User: The target is the ATP synthase epsilon chain from Dermabacter: MSAMKVNFVSAEGSIWEGEAEYVSVFAIDGAMGIMAGMEPHLALLSEGPVVITEVGGAKHEFQVTGGFCSVDAEVVNVVADEVLTEEAAREAALARSTPSSELEGEAETD

The starting antibody Fv, numbered sequentially along each chain, is: VH: EVQLVQSGAEVKKPGSSVKVSCKASGGSSRSSNNSWVRQAPGQGLEWMGGINMSFGFANYAQKFQGRVTITADESTSTAYMELSSLRSEDTAVYYCARKFHIGFRLFGSWGQGTLVTVSS VL: NFMLTQPHSVSESPGKTVTISCTRSSGIILGQHVYWYQQRPGSAPTTVIYRGNQRPSGVPDRFSGSIDSSSNSASLTISGLKTEDEADYYCQSIDMEKVAKVFGGGTKLTVL

Predicted starting complex, target first:
Amino acid sequence: MSAMKVNFVSAEGSIWEGEAEYVSVFAIDGAMGIMAGMEPHLALLSEGPVVITEVGGAKHEFQVTGGFCSVDAEVVNVVADEVLTEEAAREAALARSTPSSELEGEAETD
Amino acid sequence: EVQLVQSGAEVKKPGSSVKVSCKASGGSSRSSNNSWVRQAPGQGLEWMGGINMSFGFANYAQKFQGRVTITADESTSTAYMELSSLRSEDTAVYYCARKFHIGFRLFGSWGQGTLVTVSS
Amino acid sequence: NFMLTQPHSVSESPGKTVTISCTRSSGIILGQHVYWYQQRPGSAPTTVIYRGNQRPSGVPDRFSGSIDSSSNSASLTISGLKTEDEADYYCQSIDMEKVAKVFGGGTKLTVL
Repeated sequence: MSAMKVNFVSAEGSIWEGEAEYVSVFAIDGAMGIMAGMEPHLALLSEGPVVITEVGGAKHEFQVTGGFCSVDAEVVNVVADEVLTEEAAREAALARSTPSSELEGEAETD
Repeated sequence: EVQLVQSGAEVKKPGSSVKVSCKASGGSSRSSNNSWVRQAPGQGLEWMGGINMSFGFANYAQKFQGRVTITADESTSTAYMELSSLRSEDTAVYYCARKFHIGFRLFGSWGQGTLVTVSS
Repeated sequence: NFMLTQPHSVSESPGKTVTISCTRSSGIILGQHVYWYQQRPGSAPTTVIYRGNQRPSGVPDRFSGSIDSSSNSASLTISGLKTEDEADYYCQSIDMEKVAKVFGGGTKLTVL
């Protein structure tokens, strides 16, 4: 897998920097995966996860309230509006993964 | 409710430095970001930079790059802003501001402000 | 590199509605990045709107925020004006290229 350089920042400084083989973000029109060789792209992020998979497979998950993602020449810049604390992120991730009896609109996706 | 308490007013001479502190009471176990914003007399708000207390890298407005240093001591929930090479136009009230979240819901607070007067 | 332009002052009578605009000079204004602050004389600012249209706890529902894409602006609307609403109001957004917060020039609201 080719590596990408990831810069994940907010106005209050860097959140994560490193090399990744895959980045997943939640854009306003749905989840988006990013890997080496992708055409230049700009995405507006909604509230949701940012998941970074390091070269070697280690994963880092963050929850953001919104932001922006740019991809060009194997450089990925994720600019977050706000990044949740670990506690708030676990609450948000748990709520997202817990099946309500009706994962209603969400469950119909596949 | 989280309160932000800043260090007291300072009178400084041109060319010197000032270091303002901002300490949070309550909620120190919750990581927060800390922004610094200043307001010159009769003027609007101007963002100077910020730091995420958990991750440690600061980010600075271009205007202040090279003159401002923002640091944090997570163990005391205290952020610091140091501005060097002071000029008369640096006379302002300096505010810290932090944002906290429970889930996606925002809770935020501003410190009371610190007046820094730069005069000869 | 962009500016947020607000009217210098606005005034209106108690009980009426006022709208304060915040126009972005270049690039597209994005509601999820817009914040509004109230600053009463002699006091620190407080947040009245976050992420375009959300209210923090304790902020009355007569405060609302909106985005107008056609004019590239955000607006703060205060209905049922009270004399305690007399303050300076600032919008704020983020420059995603510079990764920097940008404030509007501020609007002095007078309640007559």

Reply: All structures and binding effects discussed here are computed, not measured.

User: What do VH Phe55→Tyr and VL His33→Ser do in the first trial?

Reply: Predicted affinity rises, making this the current lead. In CDR-H2, VH Tyr55 keeps the contact with target Ile15 and also reaches Phe62. In CDR-L1, VL His33 lay against target Gly67, whereas serine only grazes Asp81. Broader aromatic packing may help, but the two effects cannot be separated.

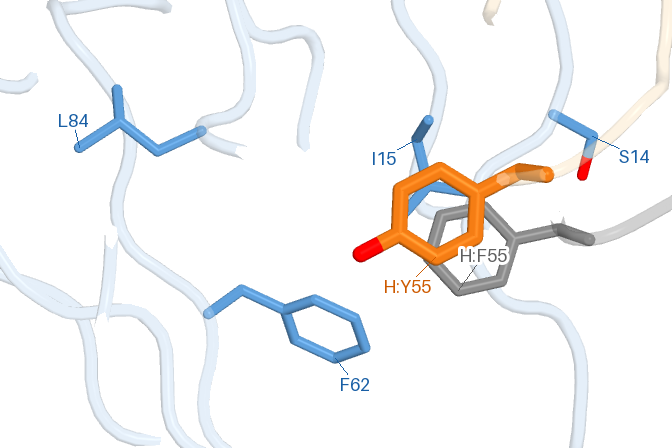
VH Phe55→Tyr near target Ile15 and Phe62, with the old side chain gray, the new one orange and target residues blue. In every panel, a dashed line is a polar contact in that particular model; some don't hold up in repeat predictions, and the text doesn't count them.

User: What about VH Phe57→Asn with VH Phe104→Ser?

Reply: The pair comes out behind in the prediction. VH Asn57 replaces glancing CDR-H2 contacts with a backbone hydrogen bond to target Ser14. In CDR-H3, however, VH Phe104 packed against target Glu47, Thr65, Leu84 and Ala92, and serine merely brushes Glu47. That loss probably outweighs the new bond.

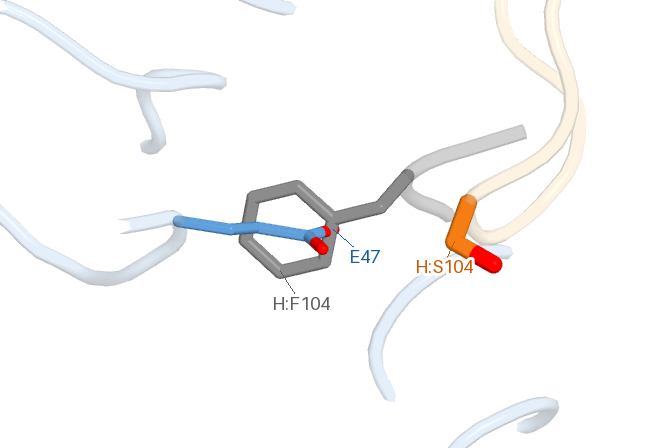
VH Phe104→Ser near target Glu47, with the old binder laid onto the new pose.

User: And VH Ser54→Lys?

Reply: Predicted affinity falls sharply. This CDR-H2 serine lightly touches target Thr85. The lysine variant has no reliable modelled pose, so contacts cannot explain the drop.

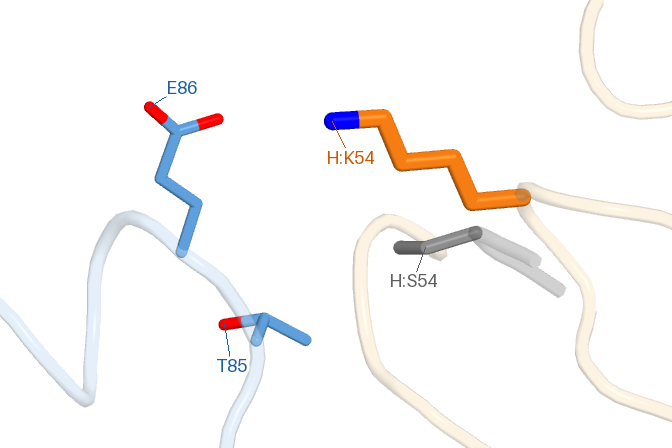
VH Ser54→Lys near target Thr85 and Glu86, with the variant laid onto the earlier pose.

User: How does VL Asn53→Phe fare?

Reply: It is expected to reduce affinity. Neither residue at this CDR-L2 position touches the target consistently, leaving the cause unclear.

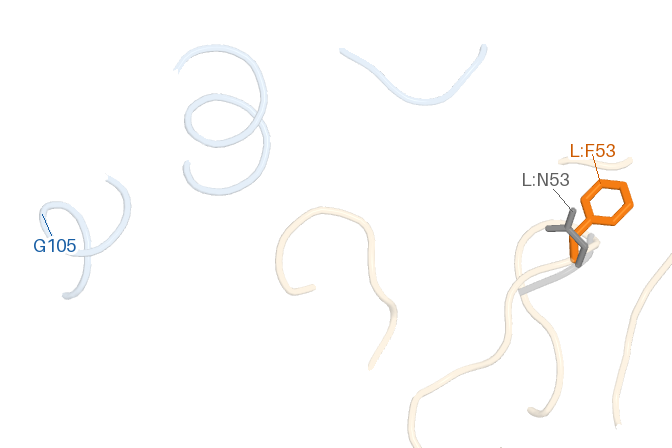
VL Asn53→Phe, shown with target Gly105.

User: What happens with VH Phe104→Gly?

Reply: It is predicted to be severely damaging. Glycine retains none of the ring's packing on target Glu47, Thr65, Leu84 and Ala92. A new hydrogen bond from VL Arg51 to the target's Thr65 backbone apparently cannot make up for uncovering that patch.

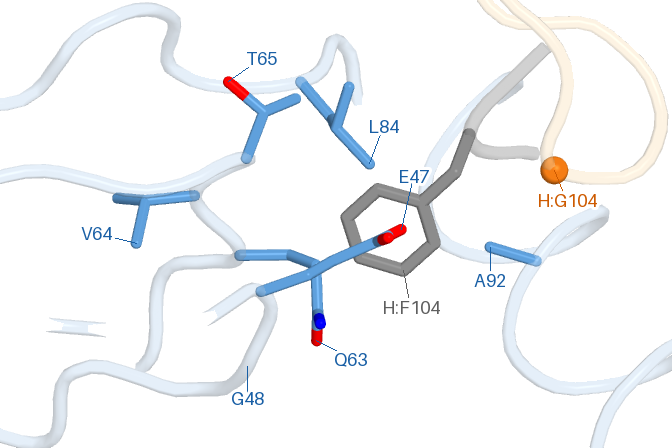
VH Phe104→Gly among target Glu47, Thr65, Leu84 and Ala92.

User: And VH Ser35→Arg with VL Arg51→Thr?

Reply: Predicted affinity is much lower. In CDR-H1, VH Ser35 hydrogen-bonded to target Glu12, while arginine forms salt bridges with Glu12 and Glu82. But VL Lys101 loses its own bridge to target Glu12, and VL Thr51 in CDR-L2 gives up a bridge to target Glu47 and most contact with Thr65. The added charge may just displace existing pairings.

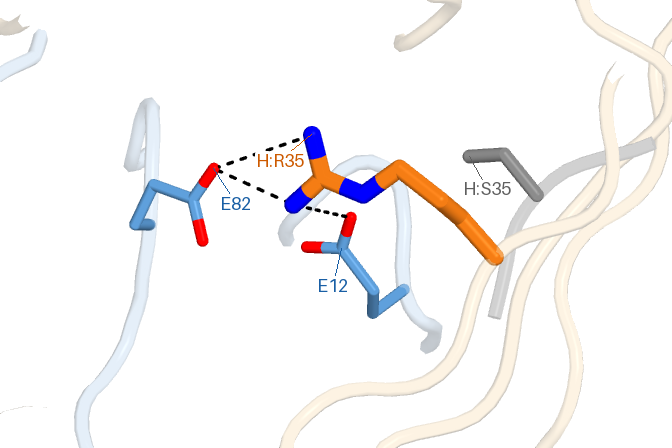
VH Ser35→Arg near target Glu12 and Glu82.

User: What does VL Ser33→Tyr do?

Reply: It comes out far behind the current lead in the prediction. Serine only skims target Asp81, and a bulky ring may not fit there, though the variant's pose is too uncertain to tell.

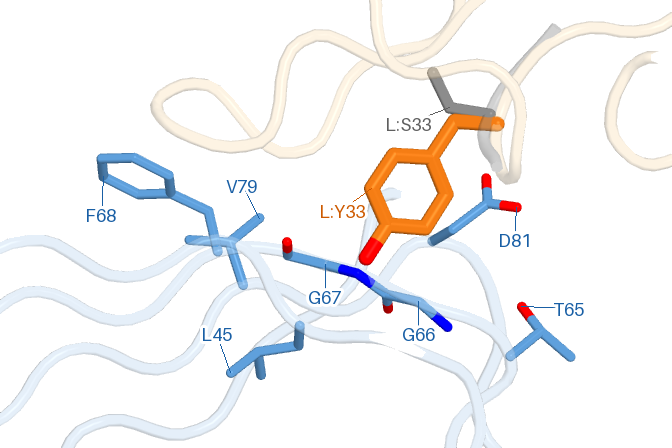
VL Ser33→Tyr near target Gly67, Phe68 and Asp81, with the variant laid onto the earlier pose.

User: How about VH Ser35→Tyr with VH Phe104→Arg?

Reply: Predicted affinity falls steeply. VH Tyr35 rests against target Glu12 without serine's hydrogen bond. VH Arg104 forms a salt bridge with target Glu47 but abandons Thr65, Leu84 and Ala92. Charge pairing seems a poor replacement for the ring's packing, although either substitution could be responsible.

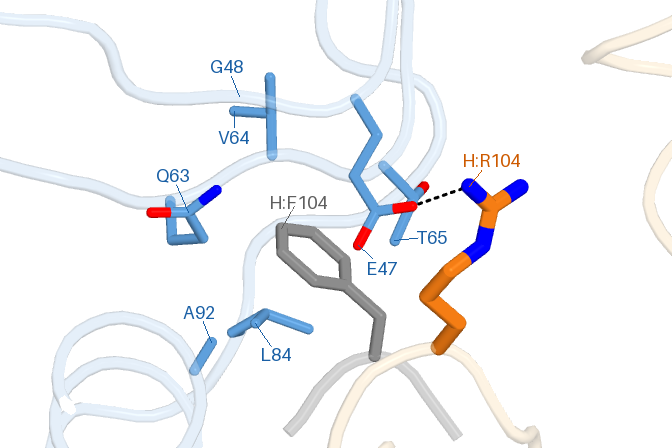
VH Phe104→Arg among target Glu47, Thr65, Leu84 and Ala92.

User: What about VH Asn33→Gly with VH Phe57→Asn?

Reply: Predicted affinity rises greatly, and both join the current lead. VH Asn57 again makes the backbone bond to target Ser14 that phenylalanine lacked. In CDR-H1, VH Gly33 relinquishes most of asparagine's contact with target Glu12. Meanwhile, VH Lys99 switches its salt bridge from target Glu82 to Glu12, and VL Arg51 takes up Glu82. Glycine may make room for this rearrangement, but neither substitution is tested alone.

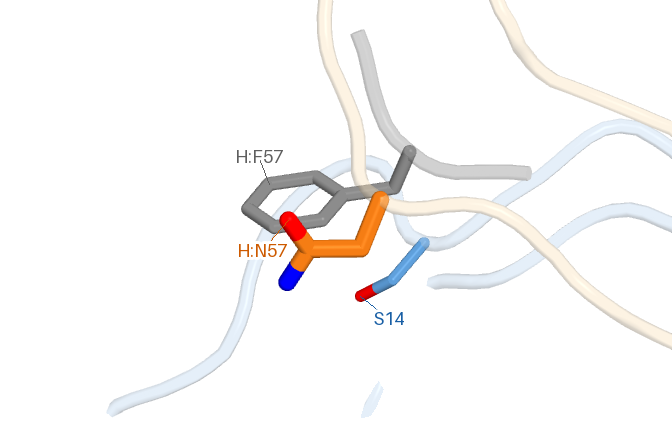
VH Phe57→Asn near target Ser14.

User: And VH Ser29→Lys with VH Tyr55→Trp?

Reply: Together they are expected to reduce affinity. In CDR-H1, VH Lys29 loses serine's hydrogen bond to target Glu87. VH Trp55 loses tyrosine's packing against target Ile15, Phe62 and Val83, and the neighboring backbone bonds to target Ser14 disappear. The larger ring may unseat CDR-H2.

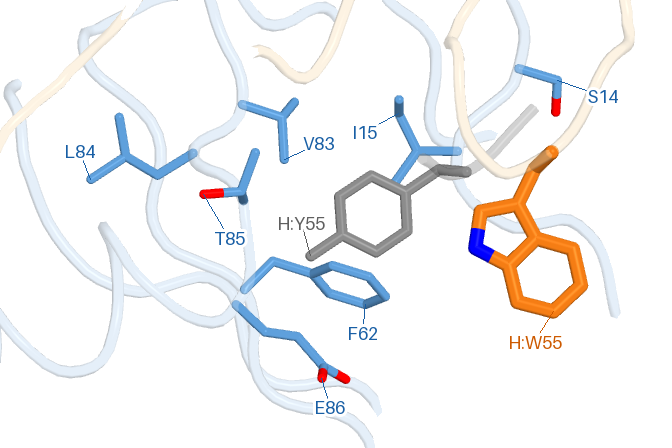
VH Tyr55→Trp near target Ser14, Ile15, Phe62 and Val83.

User: How does VH Phe104→Gly fare in the current lead?

Reply: Predicted affinity is again far lower. The ring's packing gives way to faint contact with target Glu47 and Glu108. The same result in two backgrounds suggests that this phenylalanine is an anchor.

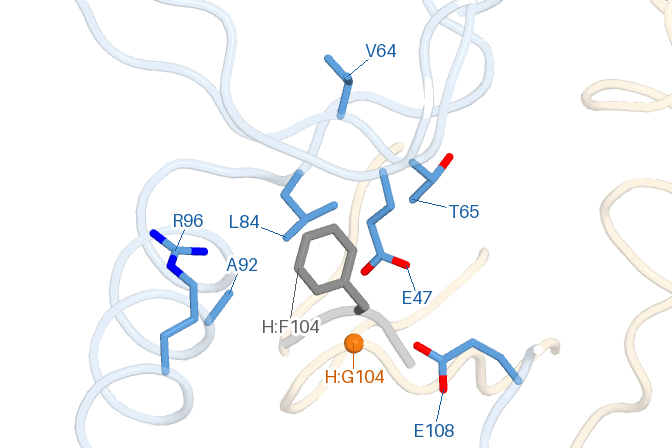
VH Phe104→Gly, shown with target Glu47, Thr65, Leu84, Ala92 and Glu108.

User: What of VH Arg30→Glu with VH Gly103→Arg?

Reply: The combination is predicted to be very damaging. In CDR-H1, VH Arg30 formed salt bridges with target Glu87 and Glu91, whereas glutamate touches Thr85 and puts a like charge beside Glu87. In CDR-H3, VH Arg103 trades glycine's backbone bond to target Glu91 for packing and a salt bridge. Repulsion plausibly contributes, as may the lost bridge from VH Lys99 to target Glu12.

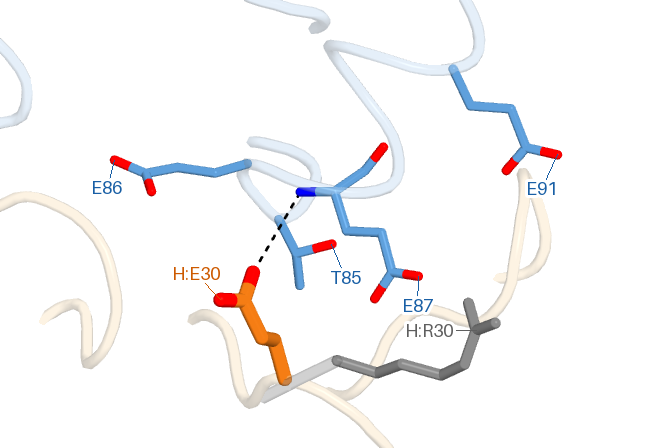
VH Arg30→Glu near target Thr85, Glu87 and Glu91.

User: And VL Leu30→Arg?

Reply: This substitution is expected to enhance affinity and enters the current lead. The CDR-L1 leucine scarcely reached target Leu44, while arginine forms a salt bridge with target Asp81, against which VL Ile94 now packs. Pairing with that acid seems worth the packing lost elsewhere.

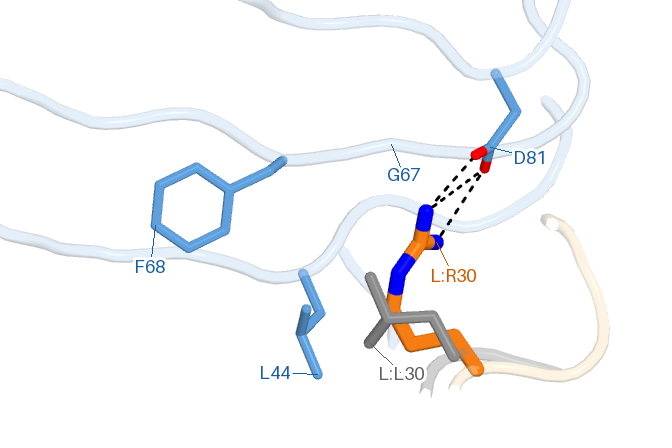
VL Leu30→Arg near target Leu44 and Asp81.

User: What do VH Asn57→Gln and VL Arg51→Lys do?

Reply: Predicted affinity falls. VH Gln57 keeps the backbone bond to target Ser14 and adds packing there. VL Lys51 pairs with target Glu47, leaving arginine's contacts with Thr65 and Glu82, and VH His101 loses its hydrogen bond to target Glu82. Disturbing that network may be the cost, even though VH Lys99 regains a bridge there.

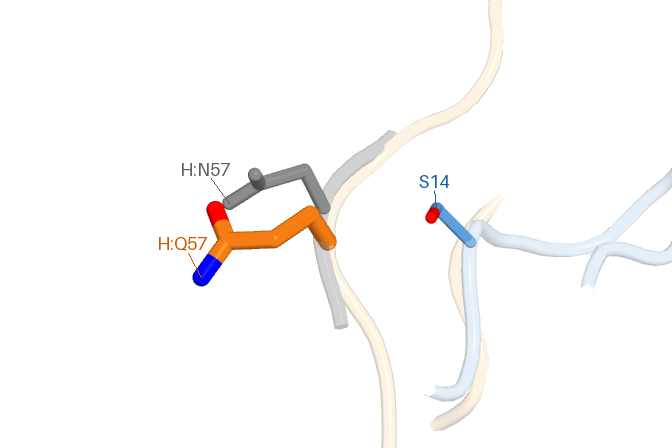
VH Asn57→Gln near target Ser14.

User: How about VH Arg30→Tyr with VL Ser33→Gln?

Reply: They come out behind in the prediction. VH Tyr30 packs against and hydrogen-bonds to target Glu91 but forfeits the salt bridges to Glu87 and Glu91. VL Gln33 turns serine's light touch on target Asp81 into a hydrogen bond, while VL Arg30 loses its bridge there. Neutral partners may suit these acids less well than charged ones.

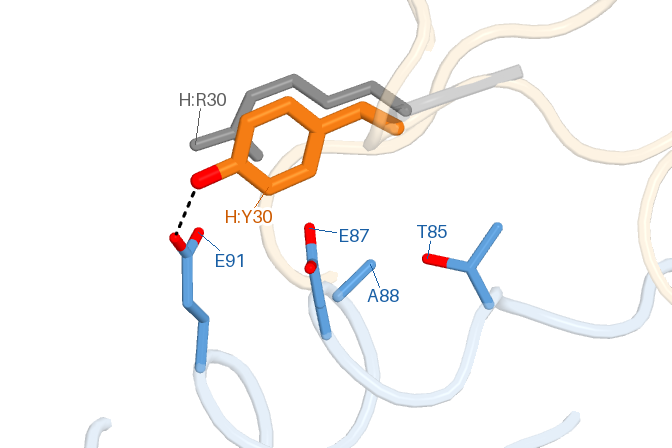
VH Arg30→Tyr near target Glu87 and Glu91.

User: Which design is best overall?

Reply: The design carrying VH Asn33→Gly, Phe55→Tyr and Phe57→Asn, plus VL Leu30→Arg and His33→Ser. Its predicted affinity is much higher than the starting design's, and its interface is modelled with confidence. Its sequence is: VH: EVQLVQSGAEVKKPGSSVKVSCKASGGSSRSSGNSWVRQAPGQGLEWMGGINMSYGNANYAQKFQGRVTITADESTSTAYMELSSLRSEDTAVYYCARKFHIGFRLFGSWGQGTLVTVSS VL: NFMLTQPHSVSESPGKTVTISCTRSSGIIRGQSVYWYQQRPGSAPTTVIYRGNQRPSGVPDRFSGSIDSSSNSASLTISGLKTEDEADYYCQSIDMEKVAKVFGGGTKLTVL

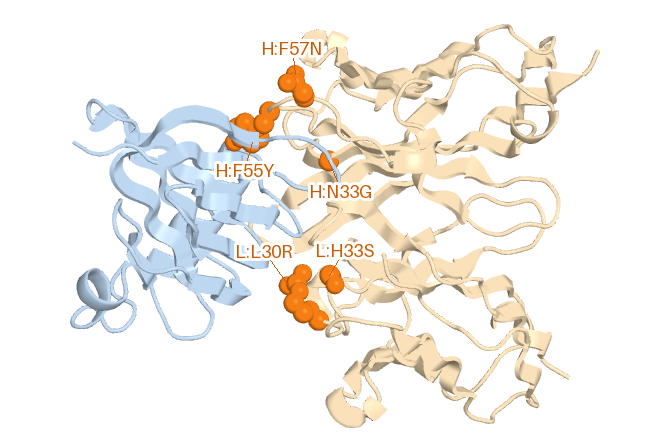
The whole final complex, with the target pale blue, the binder pale orange and side chains that differ from the start as orange spheres.

User: What does this target want from a binder?

Reply: The predictions favor well-placed positive charges facing its acids: VH Arg30 at target Glu87 and Glu91, VH Lys99 and VL Lys101 at target Glu12, VL Arg51 at target Glu82, and VL Arg30 at target Asp81.

They also favor aromatic packing, most clearly VH Phe104 against target Thr65, Leu84 and Ala92, and probably VH Tyr55 against target Ile15 and Phe62. VL Met96 and Val99 add nonpolar contact around target Val79, though no trial varies them. Paired substitutions suggest keeping small side chains at VH 33, VH 35 and VL 33, and preserving the backbone bonds from VH Gly56 and Asn57 to target Ser14.

The predictions disfavor removing the VH Phe104 ring, lysine at VH 54, tyrosine at VL 33 and phenylalanine at VL 53. Less certainly, they argue against an acid at VH 30, tryptophan at VH 55, and new salt bridges that come at the expense of established contacts.